# A nanobody on the helices of a Fis family regulator

The surface this nanobody covered was mostly helical, with hydrophobic side chains lying among charged ones, and it extended to the target's C-terminal tail. The target was a Fis family transcriptional regulator from Paraburkholderia, possibly a single domain of it. All structures and outcomes here were model predictions, and none was an experimental result.

Target: MLLPMSTAIAQRISLENHLSLETLRSGAGGEHHFNGMCQAACIASLLCEAGYGTAREGLFGEAERVLLDCRRAGIETENWRFDGKSYRILAEVLTLHDKQLSITPVRELIRANERLKTS

Starting nanobody: QVKLEESGGGLVQAGGSLRLSCAASERSLSRRGMAWFRQAPGAEREFVAVINSSGGRTYYADSVKGRFTISRDNAKVTVYLQMNNLKREDTAVYFCAVAFLFTANPEPEFYEYWGQGTQVTVSS

Co-folded model of the target and the binder:
Amino acid sequence: MLLPMSTAIAQRISLENHLSLETLRSGAGGEHHFNGMCQAACIASLLCEAGYGTAREGLFGEAERVLLDCRRAGIETENWRFDGKSYRILAEVLTLHDKQLSITPVRELIRANERLKTS
Amino acid sequence: QVKLEESGGGLVQAGGSLRLSCAASERSLSRRGMAWFRQAPGAEREFVAVINSSGGRTYYADSVKGRFTISRDNAKVTVYLQMNNLKREDTAVYFCAVAFLFTANPEPEFYEYWGQGTQVTVSS
Repeated sequence: MLLPMSTAIAQRISLENHLSLETLRSGAGGEHHFNGMCQAACIASLLCEAGYGTAREGLFGEAERVLLDCRRAGIETENWRFDGKSYRILAEVLTLHDKQLSITPVRELIRANERLKTS
Repeated sequence: QVKLEESGGGLVQAGGSLRLSCAASERSLSRRGMAWFRQAPGAEREFVAVINSSGGRTYYADSVKGRFTISRDNAKVTVYLQMNNLKREDTAVYFCAVAFLFTANPEPEFYEYWGQGTQVTVSS
């Protein structure tokens, strides 16, 4: 059985994710930060499906709604920001993902990423 | 430009079967949830079925559950709808749709790309 990633690597990924969310919250973010949130939410959802982490009912549906609304605004107005409610939903996703990073074998994380890259 | 090309529609007798296909023009769309919707004349577009990006989760409208099967072939970036035991109320234009993201949601607003539609007509 493969081990989870090192604490240092997990903390770096967590920091990058939370900094992207804070940058978007502040209104200083762009499409790059937004795409990072989409990717983190996708991986978190796939890992839950694989048995790593437990999300409350509706979390990923709410996250998808928040991300959809933000993308529409960003494309139309170049404003890539989250308000307070949207921020809390995505922060909840990132908190779940932080736990996933600490317990998920590296092999399973690689599998989740490969599913996002299939072509 | 992203293009979705549906095929497999047509006229079929009640109780019969059809298989719809929808091919996407861009390989990156193999990472998205994919769905079928339908719209009868004078009616609102309604959700039929969705399959998530990995293929591990599917969801169906109650009206088609047990009769329709959604599947995907990521190598061809294609989604399929196998429709068995067709009924007259299944008559509609069927639209292929590609989700904004990974999660399956029955609301049409979550779908970024839409096909032109293919007519399915079920006769008695």

Residues are numbered sequentially along each chain, not by an antibody scheme. The binder's CDR3 made most of the starting contacts, while CDR2 reached the target's E49 and CDR1 met its tail. Each mutant was built on and compared with the reference, the best design up to that point.

## R31→Q

The binder's R31, in CDR1, rested against the target's L116. For glutamine, the predicted binding call was essentially unchanged, and the edit was not kept. Q31 still met L116 and also reached the target's S119, so in this pose the positive charge seemed dispensable.

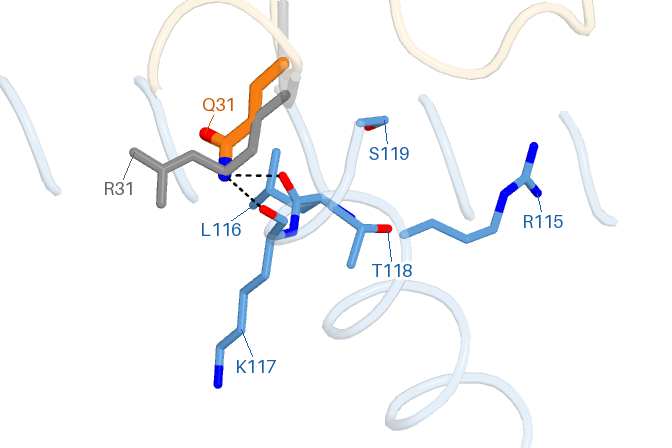
R31→Q beside target residues R115 to S119, with the old side chain gray, the new one orange and the target blue. Dashes in these pictures mark polar contacts in a single prediction; the text counts only contacts that most of the models share.

## S53→K and P106→T

S53 in CDR2 only grazed the target's L46, and P106 in CDR3 had no consistent partner. With both edits, the target was predicted to be held more tightly, and this mutant became the reference.

K53 lay against the target's R115 and hydrogen-bonded to its backbone, while T106 stayed clear. CDR3 also resettled: F102 traded the target's S45 for E64, A104 reached F60, L101 left E64, and E109 lost a backbone hydrogen bond with R72. Either the lysine's reach or the release of proline's backbone constraint could have helped.

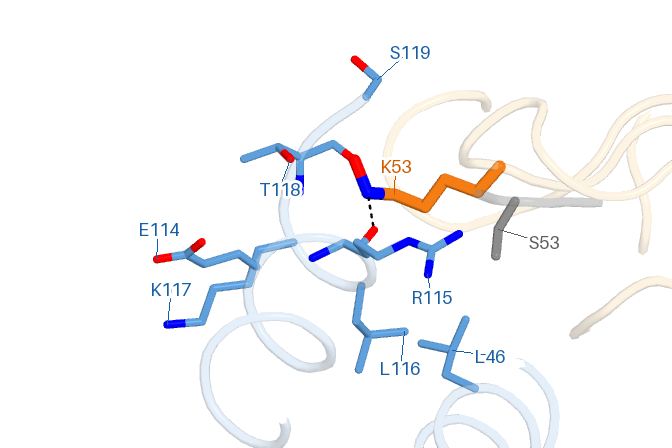
S53→K with the target's L46 and E114 to S119.

## F100→Y and L101→R

In CDR3, F100 sat against the target's E64, L67, L68 and R71, and L101 against C38, C42 and L67. One would expect this mutant to bind far more weakly than the reference. It could not be placed reliably, perhaps because a hydroxyl, a charge or both had entered a largely nonpolar patch.

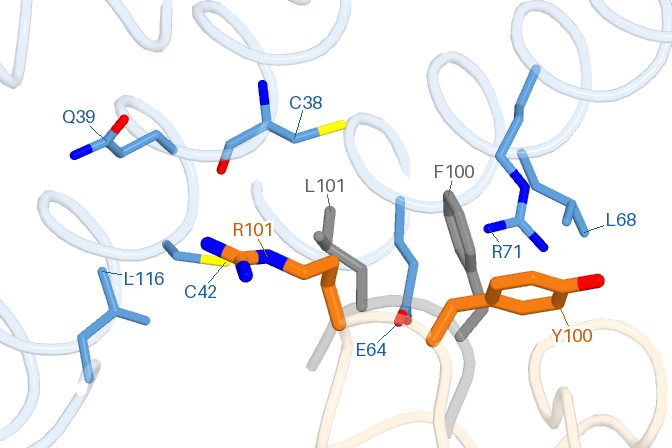
F100→Y and L101→R laid onto the reference pose, near the target's C38, C42, E64, L68 and R71.

## L101→I and E107→D

L101 again began against the target's cysteines and L67, whereas E107, also in CDR3, made no lasting contact. Together the edits rendered the binder far less potent in the prediction, with no dependable pose. Isoleucine branches closer to the backbone and may have fitted poorly, though an effect of D107 on the loop could not be excluded.

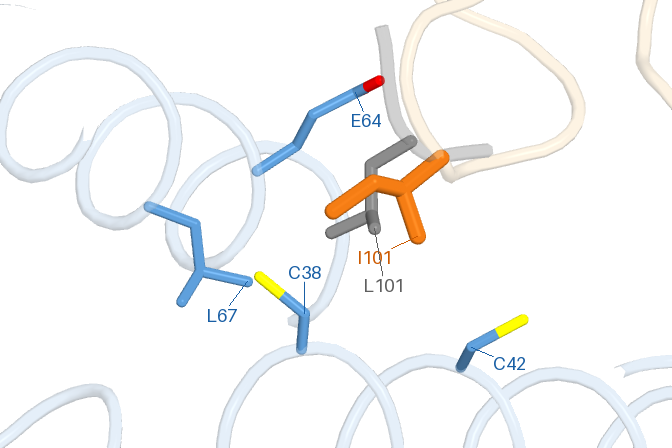
L101→I with the target's C38, C42, E64 and L67.

## T103→S

T103 in CDR3 brushed the target's E64. The computed binding call was improved, and serine was carried into the reference. S103 touched E64 just as lightly, while the binder's S54 gained a hydrogen bond to the target's E49. Losing a methyl group may have let the loop settle, but the local contacts did not explain the gain.

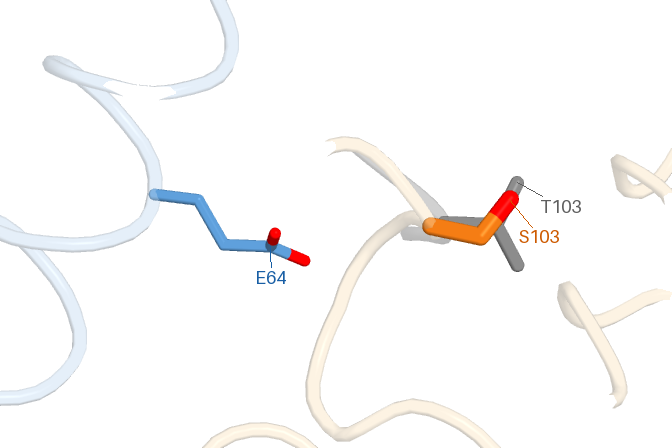
T103→S beside the target's E64.

## N105→Q and E109→D

Within CDR3, N105 hydrogen-bonded to the target's E64 and the backbone of G61, and E109 formed salt bridges with R65 and R72. Were these edits adopted, the modelled hold on the target would be far weaker. No trustworthy complex emerged. Both edits kept the functional group but changed its reach, which plausibly mattered to such distance-sensitive bonds.

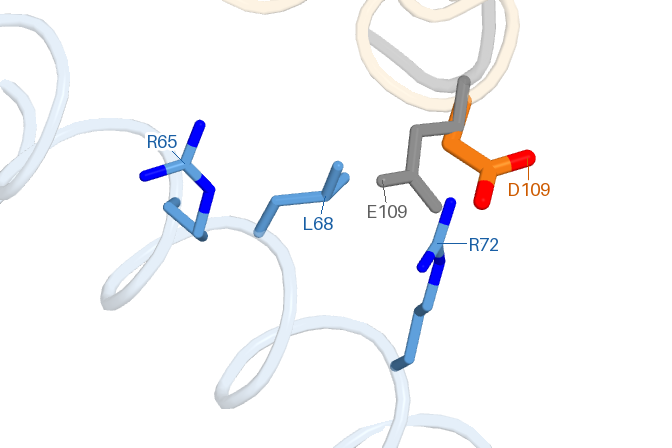
E109→D with the target's R65, L68 and R72.

## S103→D and E109→W

S103 skimmed the target's E64, and E109 bridged R65 and R72. One would expect far weaker binding from this pair, for which the model found no convincing arrangement. Aspartate could have been repelled by E64, and tryptophan offered the arginines no countercharge.

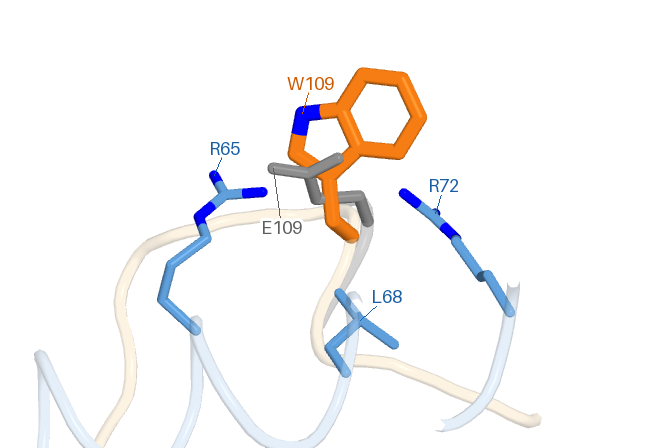
E109→W laid onto the reference pose, with the target's R65, L68 and R72.

## E109→D

Here the binder's glutamate between the target's R65 and R72 was shortened on its own. The edit made the binder less potent in the prediction. D109 lost the salt bridges and only brushed the target's L68 and R72, so the charge apparently needed glutamate's extra methylene to reach its partners. The milder penalty suggested that N105→Q had added to the earlier loss.

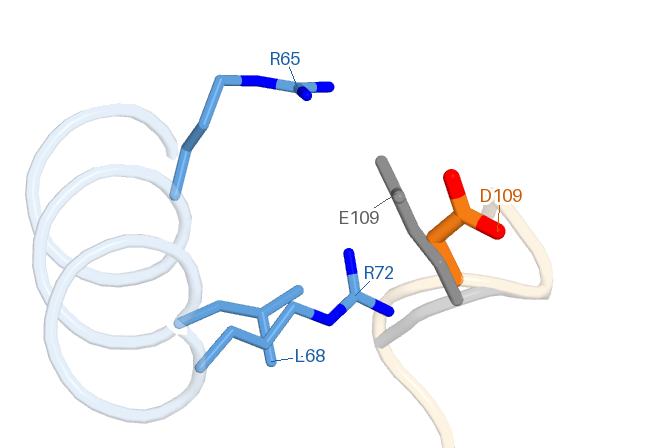
E109→D alone, facing the target's R65, L68 and R72.

## F110→T

F110 in CDR3 lay across the target's E64, R65 and L68. With threonine, the predicted binding call was greatly weakened, and the pose became uncertain. A small polar residue presumably could not replace a ring covering the leucine and the aliphatic stems of its charged neighbors.

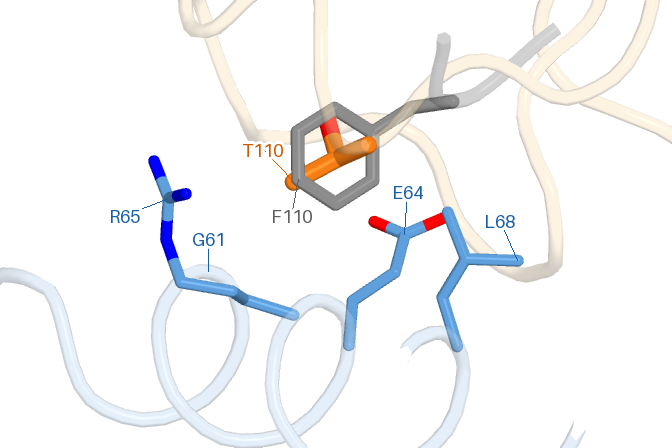
F110→T with the target's G61, E64, R65 and L68.

## R57→Y and F100→L

R57 in CDR2 lightly touched the target's E49, and F100 leaned on L67, L68 and R71. With both edits, the target would be held far more weakly, according to a prediction that gave no reliable placement. Leucine may have underfilled the ring's site, although a positive charge near E49 was lost too.

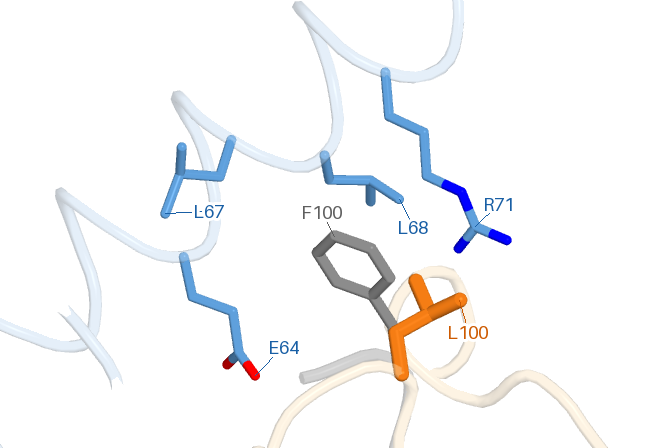
F100→L laid onto the reference pose, with the target's E64, L67, L68 and R71.

## S28→Q

S28 in CDR1 made glancing contact with the target's S119. One would expect the glutamine mutant to bind about as tightly as the reference, which stayed in place. Q28 found no stable partner, suggesting that this edge of the interface contributed little.

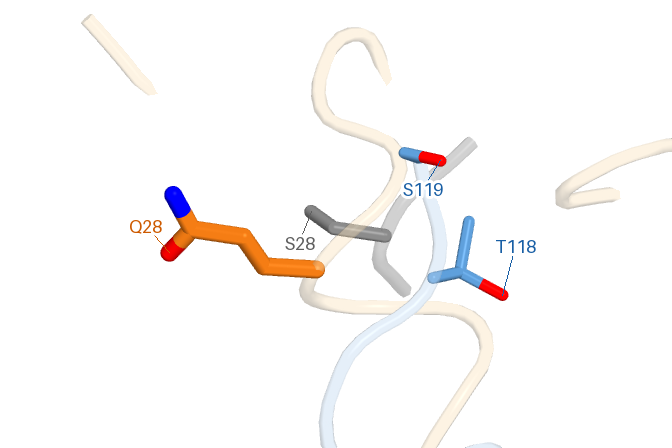
S28→Q near the target's T118 and S119.

## R31→S and F110→P

The binder's R31 now rested on the target's S119, while F110 covered E64, R65 and L68. These edits left the binder far less potent by computation.

S31 only skimmed the target's R115 and L116, and P110 retained just E64. Elsewhere in the binder, A104 left the target's F60, and A104 and N105 lost backbone hydrogen bonds to E64. New contacts from L101 to E64 and F102 to S45 apparently did not compensate. Losing the ring was a likely contributor, given F110→T.

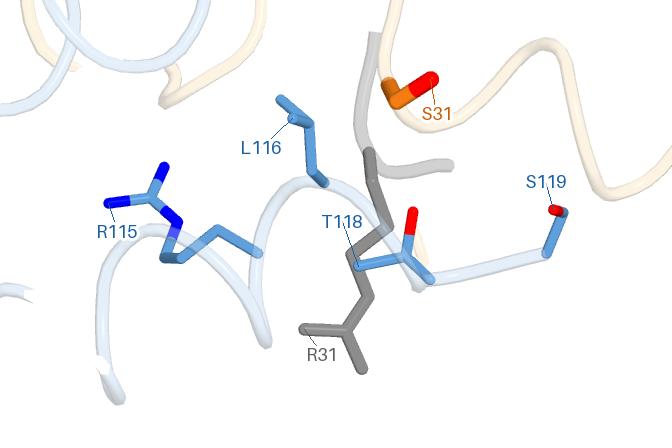
R31→S with the target's R115, L116, T118 and S119.

## S54→L and F100→L

S54 in CDR2 hydrogen-bonded to the target's E49, and F100 met L67, L68 and R71. The modelled binding call was much weaker, with no credible pose. Leucine lacked the hydroxyl at 54 and the broad ring at 100, and either loss could have been responsible.

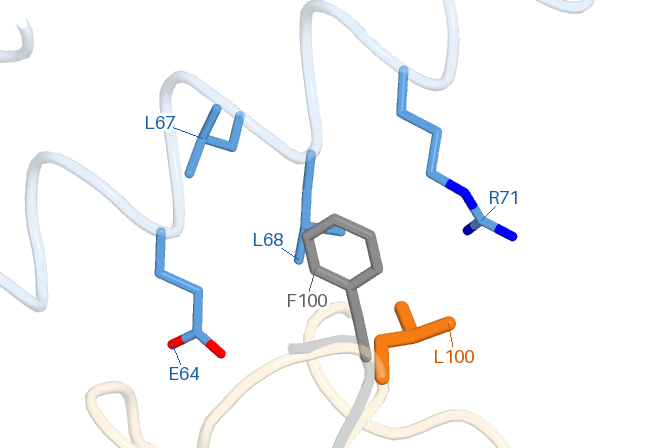
F100→L among the target's E64, L67, L68 and R71.

## L101→I and S103→F

L101 nestled against the target's C38, C42 and L67, with S103 at the edge of E64. Were both replaced, the predicted grip would be far weaker. The complex was left poorly defined. Isoleucine was again suspect, but phenylalanine may also have crowded a position where serine had outdone threonine.

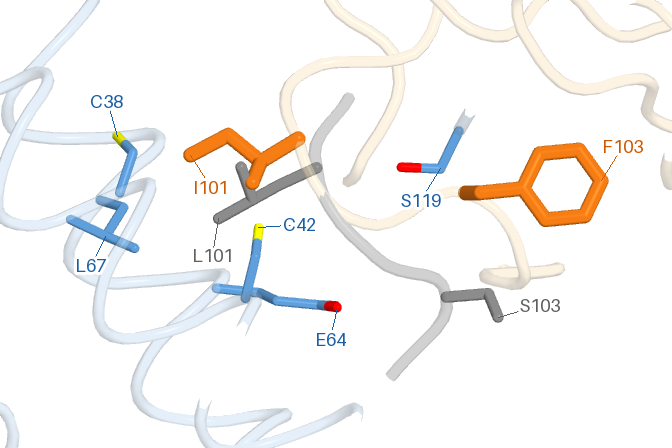
L101→I and S103→F with the target's C38, C42, E64, L67 and S119.

## K53→S and F102→M

K53 now lay against the target's L46. F102 in CDR3 contacted A41, C42, F60 and E64, with a backbone hydrogen bond to E64. One would expect this mutant to bind more tightly, and it became the reference.

M102 kept the same partners, while the restored S53 only grazed L46. The binder's R31 gained a hydrogen bond to the backbone of the target's E114, the backbone of R57 bonded to E49, and F100 regained E64. Flexible methionine may have seated the loop better, but the edits were not separated. Lysine at 53 was evidently not essential.

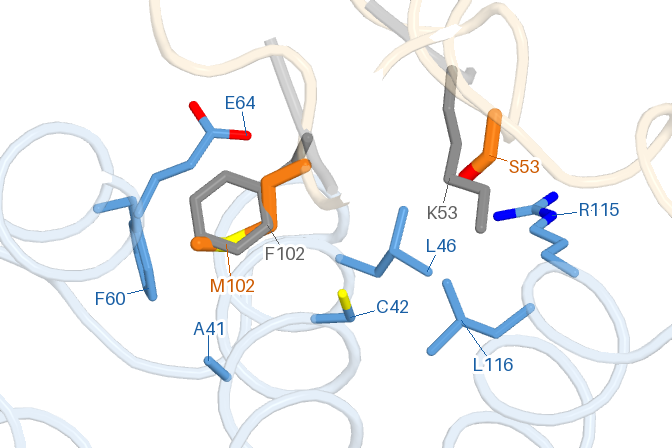
F102→M and K53→S with the target's A41, C42, L46, F60, E64, R115 and L116.

## F100→Y and F110→A

Both binder rings touched the target's E64 and L68, with F100 also on L67 and R71, and F110 on R65. The edits rendered the binder far less potent in the model, which could not settle on a pose. Stripping the ring from 110 might have sufficed, leaving the tyrosine's share unknown.

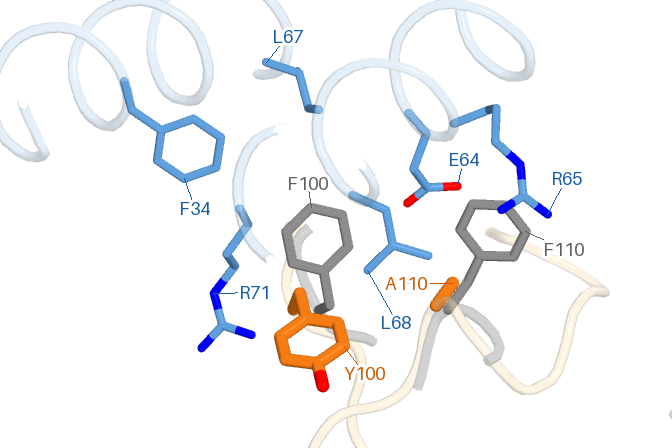
F100→Y and F110→A laid onto the reference pose, with the target's E64, R65, L67, L68 and R71.

## S53→E and L101→T

S53 brushed the target's L46, and L101 covered C38, C42 and L67. The predicted binding call was sharply weakened, and no placement was reliable. Threonine, smaller and more polar, probably suited leucine's patch poorly, though the new acid at 53 may have contributed.

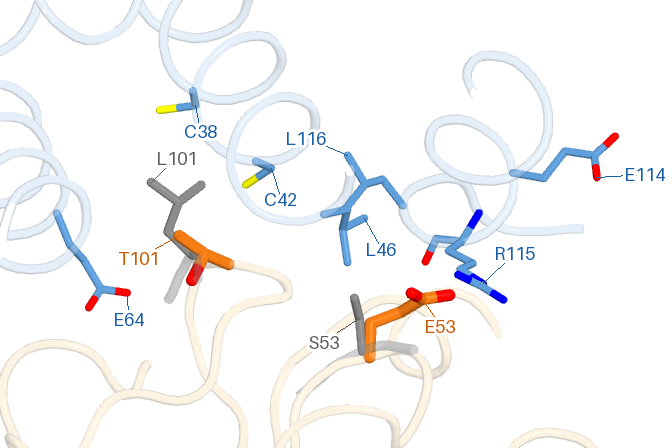
L101→T and S53→E laid onto the reference pose, with the target's C38, C42, L46 and E114 to L116.

## R31→Q and E109→M

By now the binder's R31 lay along the target's R115 to K117 and hydrogen-bonded to the backbones of E114 and K117. E109 bridged R65 and R72 and touched L68. With these edits, the target was predicted to be held far more weakly, without a well-defined pose. Methionine could form no salt bridges, and glutamine, tolerated earlier, may have cost more now that R31 was better engaged.

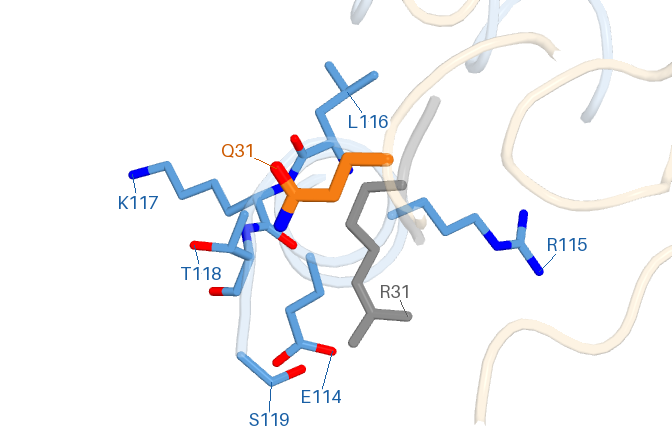
R31→Q laid onto the reference pose, beside the target's E114 to S119.

## What the predictions favored

The best design was the K53→S and F102→M mutant. It differed from the start by F102→M, T103→S and P106→T, and was predicted to bind far better, with a confidently modelled interface.

Final nanobody: QVKLEESGGGLVQAGGSLRLSCAASERSLSRRGMAWFRQAPGAEREFVAVINSSGGRTYYADSVKGRFTISRDNAKVTVYLQMNNLKREDTAVYFCAVAFLMSANTEPEFYEYWGQGTQVTVSS

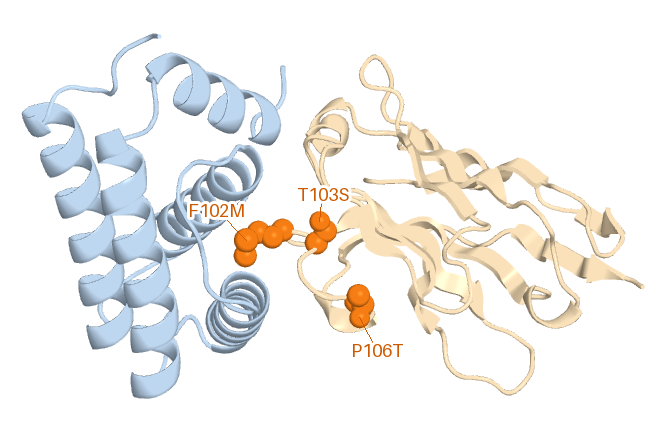
The final complex, with the target pale blue, the binder pale orange and side chains differing from the start as orange spheres.

The predictions favored a hydrophobic CDR3 against the target's helices: binder F100 and F110 around target L68, L101 at C38, C42 and L67, and M102 at A41, C42 and F60. The ring at 110 had the most direct support, since 100 and 101 were only ever changed alongside other positions.

Around this core, the target's E64 took hydrogen bonds from the backbone of binder residues 102 to 105 and from the N105 side chain, with small serine preferred at 103. Its R65 and R72 called for a full-length glutamate at binder position 109, and its R71 paired with E112. At the margins, the binder's N52, S54 and R57 backbone bonded to the target's E49, and R31 held the tail.

The clearest changes to avoid were shrinking the ring at 110 and shortening the acid at 109. Paired edits also argued against removing that acid, replacing F100, L101 or N105, and putting bulk or negative charge at 103.